# Substitutions in a nanobody designed against Abitram

Target, Abitram from Dictyostelium discoideum: MRTLIERYYSQYYFIDTTITDPNLTEDQYVNQHTNELAVIGVAPSHPVLQQEISKIEFKENAINNEVSGVRKTGGFKLQSNTILCVITCSNGKEYFLRSCIKGKLLEINKELINNPSLLKTNHATSGFLAIVEPMIKDKFMENPGLIKFEEYHKLRNIPIQKGPVFLKDNTNDED

Starting nanobody, numbered sequentially along its chain: EVQLVESGGGLVQPGGSLRLSCAASGFTFSKYWMYWVRQAPGKGLEWVSEISPRGGYTKYPDSVKGRFTISRDNAKNTLYLQMNSLRPEDTAVYYCAKGSDFWEYDYGSADMDVRGQGTLVTVSS

Backbone model:
Amino acid sequence: MRTLIERYYSQYYFIDTTITDPNLTEDQYVNQHTNELAVIGVAPSHPVLQQEISKIEFKENAINNEVSGVRKTGGFKLQSNTILCVITCSNGKEYFLRSCIKGKLLEINKELINNPSLLKTNHATSGFLAIVEPMIKDKFMENPGLIKFEEYHKLRNIPIQKGPVFLKDNTNDED
Amino acid sequence: EVQLVESGGGLVQPGGSLRLSCAASGFTFSKYWMYWVRQAPGKGLEWVSEISPRGGYTKYPDSVKGRFTISRDNAKNTLYLQMNSLRPEDTAVYYCAKGSDFWEYDYGSADMDVRGQGTLVTVSS
């Protein structure tokens, strides 16, 4: 049985191709829903997931991007490399997380501000970073730095992993 | 006016160490990304290191990774480069450079149009 992610999402990853050290990957996932919106989050290989997180900060304009406002043109436009948030760890180390795609910011996950641990415990689910309306929906791979799910797993030599909560063959409740 | 003054260069044997300093003035040092770049004789500029405004993010090219360490002291408006295990190919004039504001890093390549006069590092037996 396919997971909800496999059924309703096309899965991509955003990588920095200038980083050749396999232990220094700051990869992000981009899950494009069948409604064309993209969910942006931290890939399971991201080093921040092994750190004690002190704080997650979003750009002020991203925080103030309210859905209730009637926005004129030119709202929160994003380039693929636009920094959405900065994660500060207890040792002072910083990680910069990006939009990954060109488009318009619809929503950030404000729960991360008050509960940063959610990023680590639920990075593929309720610990997502943002929802973005892509500028290019029918030629999605024209967003720079994206690679498809299968190519990503070959590149990083990682076994194929779907969101752990949604794998039906992993619902062994007899544990 | 923005001023960046490098110091700490000199002659050193292969395998030796040097610590470069860059004194900054004329801007709010703690708000900006900072860089070290170098220029070997007859060559173009090569970036050597970058550091975030708060000091929590650093990046190095493979040519210096593991040997060089960038740091900053925002209370003293000073940028540092600790260079260990120096090699003859590290011979260059080293410059510090002012980058973009904290959140503006993602709008382009590092904006390194402001740099000091440099300090010469010579690695020779």
């Amino acid at each position: 049985m396919r997971t909800l992610i496999e059924r309703y999402y096309s899965q991509y990853y955003f990588i920095d191709t200038t980083i050749t050290d396999p232990n220094l990957t700051e990869d992000q996932y981009v899950n494009q829903h069948t409604n064309e919106l993209a969910v942006i989050g931290v890939a399971p290989s991201h080093p921040v997931l092994q750190q004690e997180i002190s704080k997650i900060e979003f750009k002020e304009n991203a925080i103030n991007n309210e859905v209730s406002g009637v926005r004129k043109t030119g709202g929160f436009k994003l380039q693929s490399n636009t920094i959405l948030c900065v994660i500060t760890c207890s040792n002072g180390k910083e990680y910069f997380l990006r939009s990954c795609i060109k488009g318009k910011l619809l929503e950030i996950n404000k729960e991360l501000i008050n509960n940063p641990s959610l990023l680590k415990t639920n990075h593929a689910t309720s610990g997502f970073l943002a929802i973005v309306e892509p500028m290019i929906k029918d030629k999605f791979m024209e967003n720079p730095g994206l690679i498809k799910f299968e190519e990503y797993h070959k590149l990083r030599n990682i076994p194929i992993q779907k969101g752990p909560v949604f794998l039906k063959d992993n619902t062994n409740d007899e544990d | 006016e923005v001023q960046l003054v490098e110091s700490g260069g000199g002659l050193v044997q292969p395998g030796g160490s040097l610590r470069l300093s860059c004194a900054a003035s004329g801007f709010t040092f703690s708000k900006y990304w900072m860089y070290w770049v170098r220029q070997a004789p007859g060559k173009g500029l090569e970036w050597v290191s970058e550091i975030s405004p708060r000091g929590g993010y650093t990046k190095y090219p493979d040519s210096v990774k593991g040997r060089f360490t960038i740091s900053r002291d925002n209370a003293k408006n000073t940028l540092y480069l600790q260079m260990n295990s120096l090699r003859p190919e590290d011979t260059a004039v080293y410059y510090c450079a002012k980058g973009s504001d904290f959140w503006e890093y993602d709008y382009g390549s590092a904006d390194m149009d402001v740099r000091g006069q440099g300090t010469l590092v010579t690695v020779s037996s």

All structures and binding effects here are computed predictions, and none is an experimental measurement.

1. Where does the D106T/Y107W variant land relative to its parent, the starting nanobody? Prediction: On par with it. In the binder's CDR3 loop, Tyr107 only grazes target Thr82, whereas the larger Trp107 lies against target Phe14, Asp16, Asn81 and Arg98. Next door, Asp106 contacts target Asn81 and Thr82 and hydrogen-bonds to the Thr82 backbone, while Thr106 merely brushes Asn81. The gain and the loss may cancel. Neither substitution is kept.

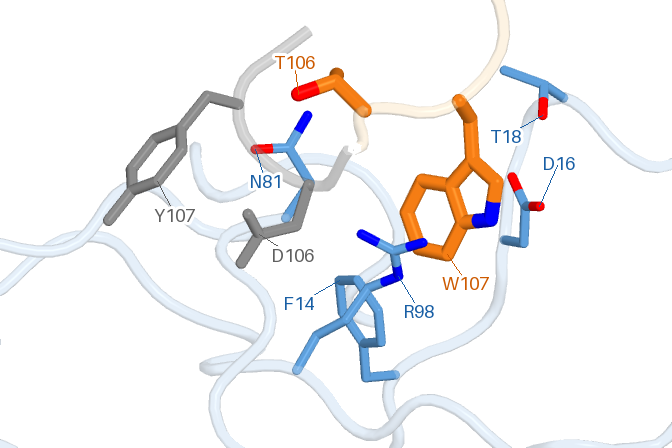
D106T/Y107W near target Phe14, Asp16, Asn81 and Arg98, with the parent overlaid on the new pose, old side chains gray, new ones orange and target residues blue. Each close-up shows one of several predicted models, with close polar atoms joined by dashes; only those that persist from model to model count as bonds in the text.

2. If we make S100D/D101S/Y105S, do we lose affinity? Prediction: No, we gain it. Binder positions 100 and 101 make no lasting contact before or after. Tyr105 rests against target Ile83 and Arg98, which the small Ser105 hardly reaches. Elsewhere, binder Asp106 loses its packing, but Tyr57 in CDR2 gains contact with target Glu26 and Glu94, including a hydrogen bond to Glu26. Removing the ring may let the nanobody settle differently, although the three substitutions cannot be separated here. This variant becomes the parent.

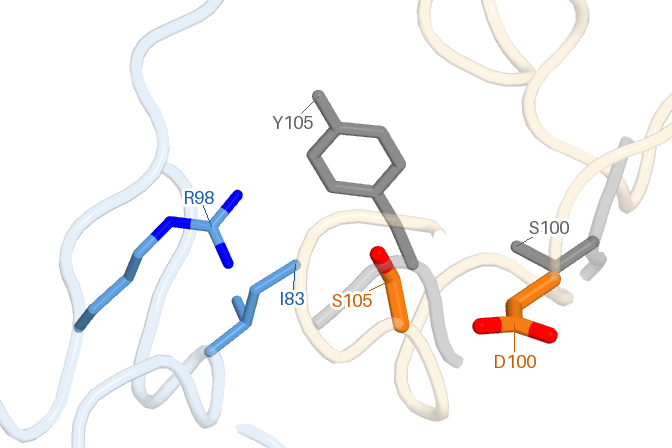
S100D and Y105S, shown with target Ile83 and Arg98.

3. What happens to binding in the T58I/D100S/S101D/D106T/Y107W variant? Prediction: It likely goes up. In this parent Tyr107 already meets target Asn81 and Arg98, and Trp107 extends that footprint to Phe14 and Asp16. Binder residue 106 skims target Asn81 either way. Position 58 has no stable contact, nor do 100 and 101, which return to their starting residues. The broad indole ring is a tempting explanation, but D106T/Y107W brings no gain in variant 1, so the background or the other substitutions probably matter. All five are carried forward.

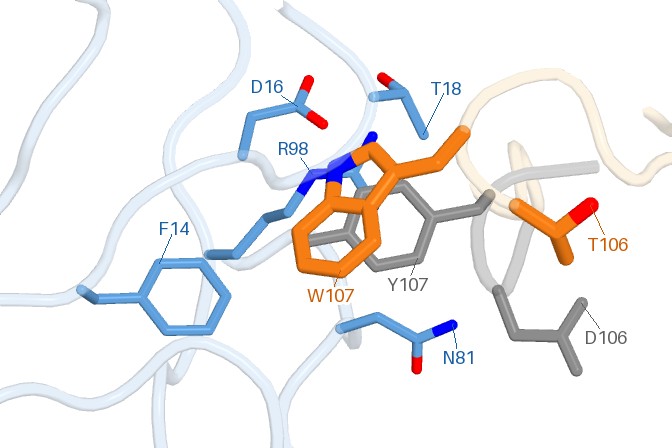
D106T and Y107W, shown with target Phe14, Asp16, Thr18, Asn81 and Arg98.

4. Were the binder to carry K65Y/W107Y, how would it fare against the target? Prediction: Likely on par with the parent. Framework Lys65 forms a salt bridge with target Asp21, which Tyr65 scarcely touches. Tyr107 keeps the tryptophan's contacts with target Phe14, Asp16 and Arg98 and adds a hydrogen bond to Arg98. It lets go of target Asn81, against which binder Thr106 now packs. Either aromatic residue seems able to cover this patch. The parent stays.

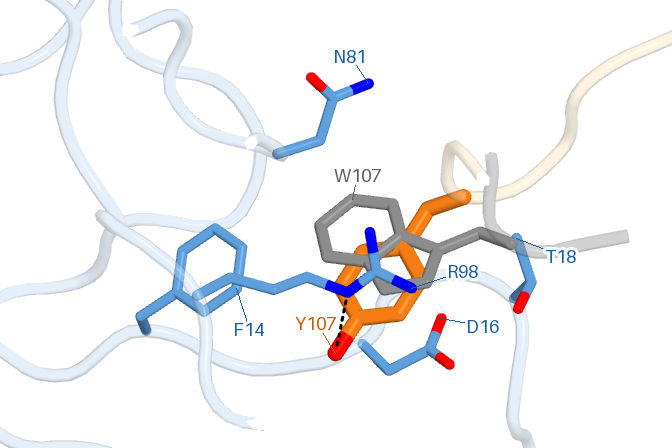
W107Y, shown with target Phe14, Asp16, Asn81 and Arg98.

5. Would I58T/S100T/S105Y hurt how this binder sticks to the target? Prediction: Yes, it is expected to hurt badly. Binder positions 58 and 100 have no steady partner in either design. Ser105 hydrogen-bonds through its backbone to target Arg98, while Tyr105 leans on target Ile83 instead. Binder Thr106 gains contact with target Asn81, but Tyr57 loses its hold on target Glu26. This mirrors variant 2 and suggests that tyrosine at 105 makes a local contact at the expense of the fit at CDR2, though it is never tested alone. The variant is set aside.

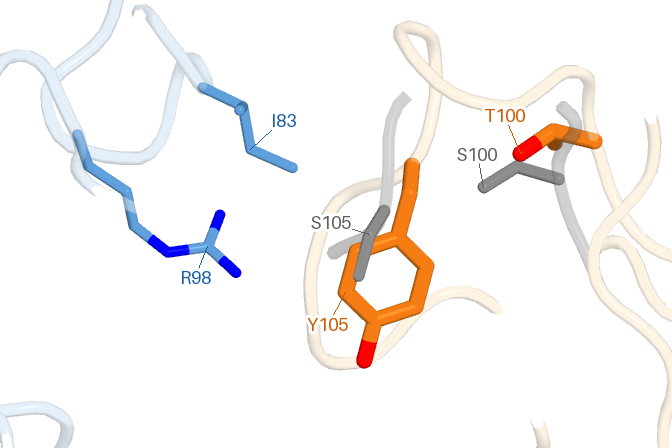
S100T and S105Y, shown with target Ile83 and Arg98.

6. What consequence does R54N/F102Y have for binding? Prediction: Binding becomes much weaker. Binder Arg54, despite lying near the positive target Lys55, forms salt bridges with target Glu57 and Glu94. Neutral Asn54 offers only a hydrogen bond to Glu94. Binder Tyr102 covers target Val86 and Phe96 as Phe102 does, and also contacts and hydrogen-bonds to Glu94. Farther off, binder Ser105 gains a hydrogen bond to target Arg98, while Lys65 loses its bridge to target Asp21 and Trp107 its packing against target Asp16. Lost charge pairing is a plausible cause, but the added hydroxyl beside a hydrophobic patch could also be costly. The parent is retained.

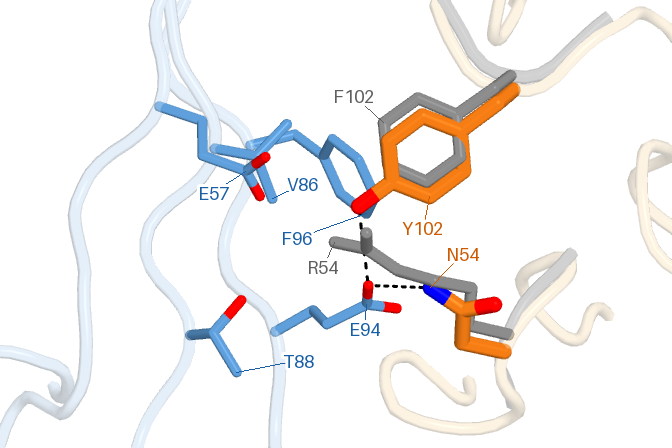
R54N/F102Y, shown with target Glu57, Val86, Glu94 and Phe96.

7. Where does the S105H variant land relative to the parent? Prediction: Above it. His105 preserves the serine's backbone hydrogen bond to target Arg98 and adds one from its side chain, as an uncharged imidazole can accept a hydrogen bond from arginine. The gain comes even though binder Lys65 loses its salt bridge to target Asp21. Since histidine also has a ring, the trouble with tyrosine probably reflects its greater length or its fit, rather than a need for a tiny residue. S105H is carried forward.

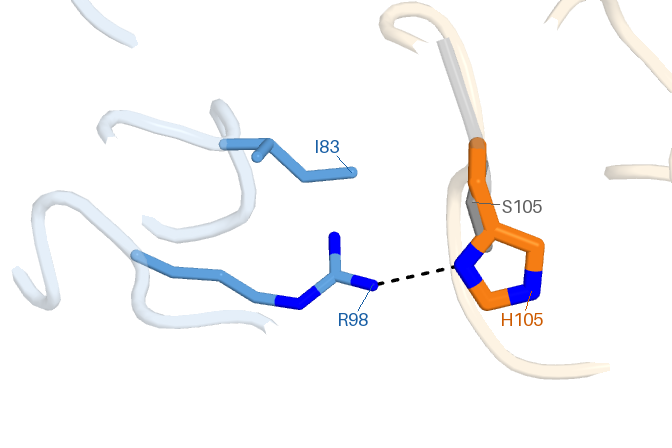
S105H, shown with target Ile83 and Arg98.

8. If we make K65Y/S109P, do we lose affinity? Prediction: No, affinity is kept. Binder Lys65 now only grazes target Asp21 and Leu24, and Tyr65 finds no stable partner. Neither serine nor proline at 109 engages the target. Binder Trp107 trades its packing against target Arg98 for a hydrogen bond to Asp16, and binder Asp62 comes near the like-charged target Asp21. The substituted positions apparently have little to lose. The parent is unchanged.

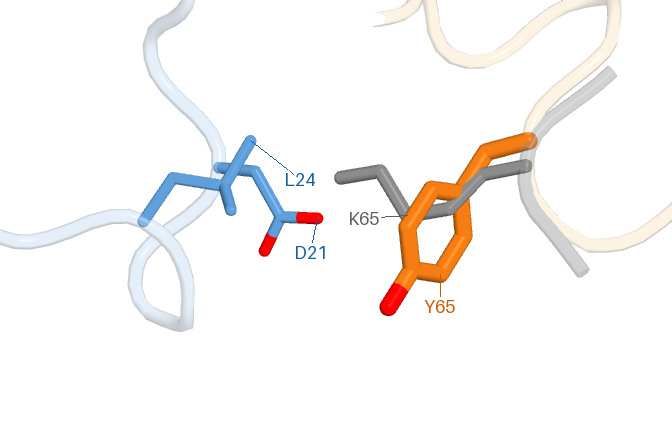
K65Y, shown with target Asp21 and Leu24.

9. What happens to binding in the D62N/K65Y/S100T variant? Prediction: It likely stays put. Where binder Asp62 and Lys65 make only glancing contact, Asn62 sits against target Thr20, and Tyr65 both contacts and hydrogen-bonds to target Asp21. Binder Lys59 also gains contact with target Thr18, while position 100 still has no partner. The added contacts do not explain the level result, though polar contacts on a loop may do little more than replace water. The variant is not kept.

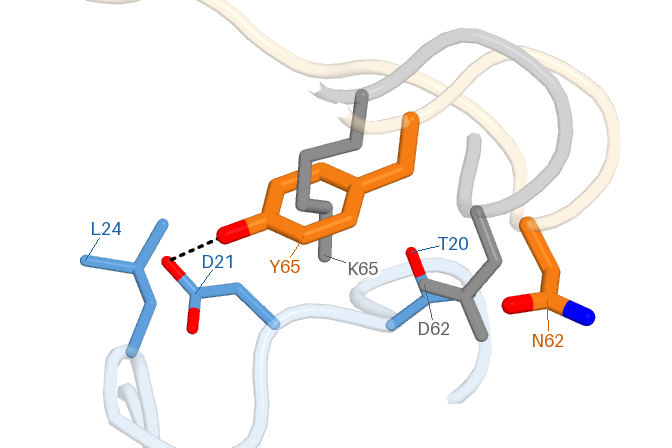
D62N and K65Y, shown with target Thr20, Asp21 and Leu24.

10. Were the binder to carry S52Y, how would it fare against the target? Prediction: Likely far worse than the parent. Ser52 in CDR2 hydrogen-bonds to target Glu94 and fits against Phe96. With Tyr52 the binder cannot be placed reliably on the target, so no new contacts can be trusted. The likely reason is that a bulky ring cannot fit where the short serine sits, or put its hydroxyl in the same place. Ser52 stays.

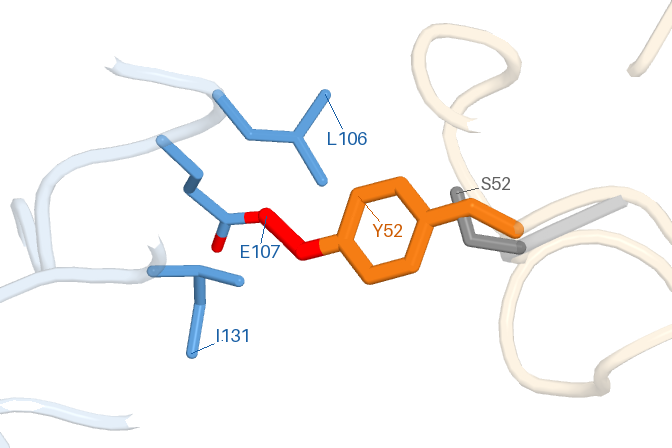
S52Y, with the parent overlaid on the new pose and target Leu106, Glu107 and Ile131 drawn.

11. Would D62N/K65Y hurt how this binder sticks to the target? Prediction: No, it likely has no real effect. Binder Asn62 packs against target Thr20 and makes hydrogen bonds involving the backbone of each residue, where Asp62 hardly reaches. Tyr65 rests on target Asp21, which Lys65 only brushes. Again the closer contact brings no clear gain. This is variant 9 without S100T, so that substitution appears roughly neutral. The parent stands.

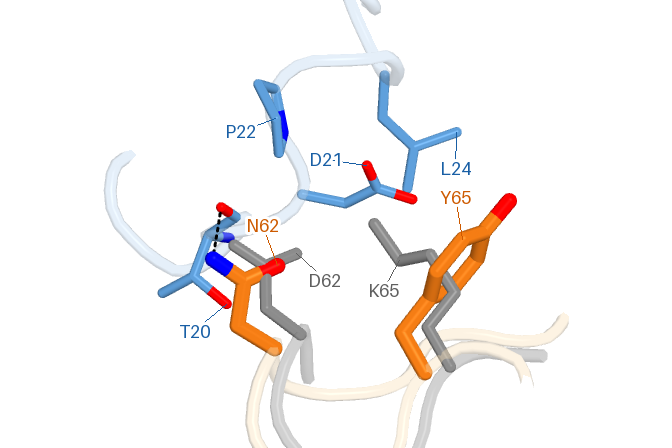
D62N/K65Y, shown with target Thr20, Asp21, Pro22 and Leu24.

12. What consequence does D62Q/K65Y have for binding? Prediction: Binding becomes slightly stronger. In place of the parent's faint contacts, Gln62 hydrogen-bonds through its backbone to target Thr20, and Tyr65 lies against target Asp21 and hydrogen-bonds to it. Comparison with variant 11 points to glutamine as the small advantage. Removing a negative charge near Asp21 cannot be the whole reason, because asparagine does that too, and the contacts do not show why the longer amide is preferred. Both substitutions are carried forward.

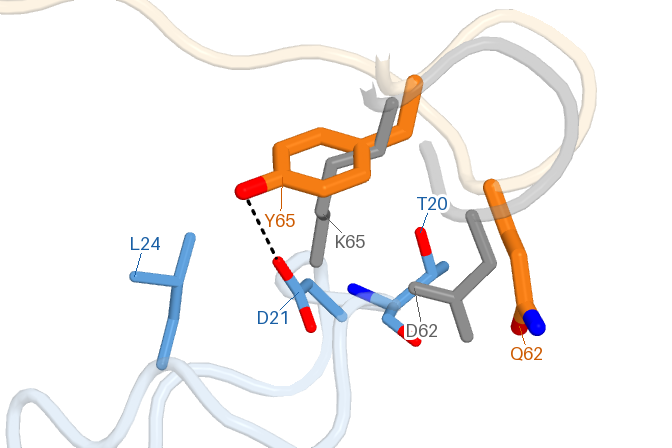
D62Q/K65Y, shown with target Thr20, Asp21 and Leu24.

13. Where does the F102V variant land relative to the parent? Prediction: Below it. Binder Phe102 spans Val86 and Phe96 on the target's strands, but the shorter Val102 reaches only Phe96. Binder His105 also loses its backbone hydrogen bond to target Arg98. New contacts from binder Lys59, Trp103 and His105 to target Ile19, Lys59 and Ile83, respectively, do not make up the difference. Hydrophobicity alone seems insufficient here without the reach of a ring. Phe102 stays.

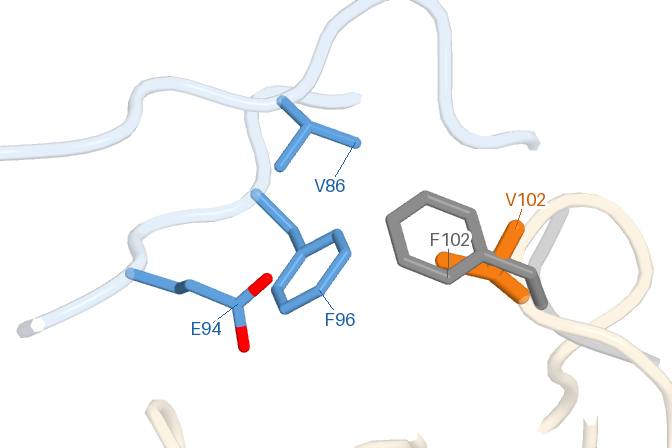
F102V, shown with target Val86, Glu94 and Phe96.

14. If we make I58Y/Q62D/S100T, do we lose affinity? Prediction: Yes, affinity falls slightly. Binder Ile58 has no lasting contact, Tyr58 just skims target Lys93, and position 100 remains uninvolved. Asp62 loses the backbone hydrogen bond that Gln62 makes to target Thr20 and puts a negative charge back beside Asp21. That reading agrees with variant 12, though a cost from I58Y cannot be excluded. The parent is retained.

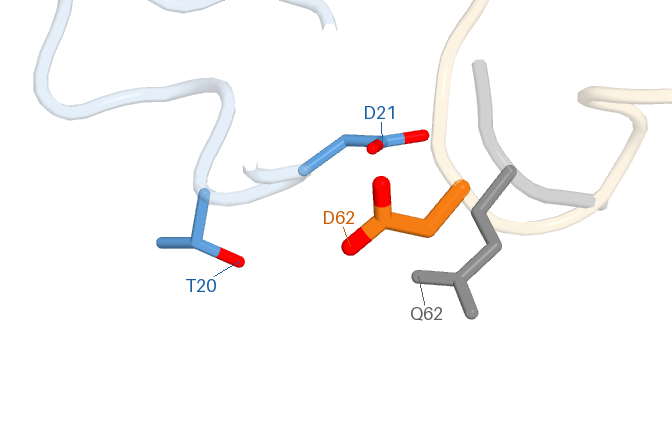
Q62D, shown with target Thr20 and Asp21.

The best design overall is variant 12, which carries T58I/D62Q/K65Y/Y105H/D106T/Y107W relative to the starting nanobody and is predicted to bind far better than it.

Final sequence: EVQLVESGGGLVQPGGSLRLSCAASGFTFSKYWMYWVRQAPGKGLEWVSEISPRGGYIKYPQSVYGRFTISRDNAKNTLYLQMNSLRPEDTAVYYCAKGSDFWEHTWGSADMDVRGQGTLVTVSS

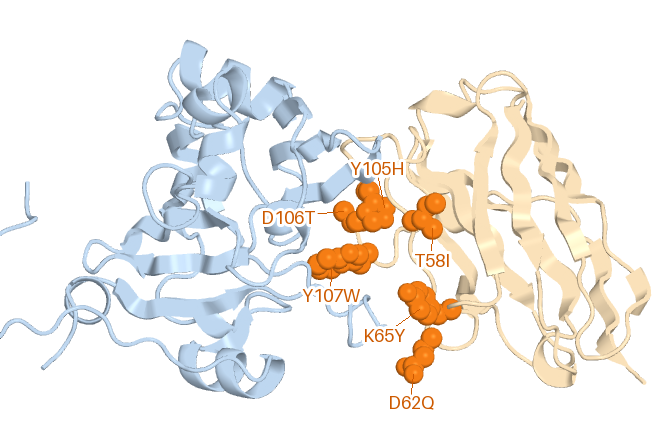
The whole final complex, with the target pale blue, the binder pale orange and the side chains that differ from the start as orange spheres.

The predictions favor a binder that covers the target's hydrophobic strand surface with aromatic rings. Binder Trp33, Tyr57 and Phe102 gather around target Phe96, with Phe102 also reaching Val86, and Trp103 lies across target Phe58, Ile83, Cys85 and Val86. Of these, only Phe102 is tested by substitution. Beside them, the predictions favor a small hydrogen-bonding Ser52 at target Glu94, a positive Arg54 pairing with target Glu57 and Glu94, and a pose that lets Tyr57 reach target Glu26.

In CDR3 they favor histidine at 105, hydrogen-bonded to target Arg98, and accept either tryptophan or tyrosine at 107 over target Phe14, Asp16 and Arg98. Framework Gln62 with Tyr65 adds a slight predicted benefit at target Thr20 and Asp21. They weigh against bulk at 52 and a short side chain at 102, and, with less certainty about the individual cause, against tyrosine at 105 and the pair R54N/F102Y.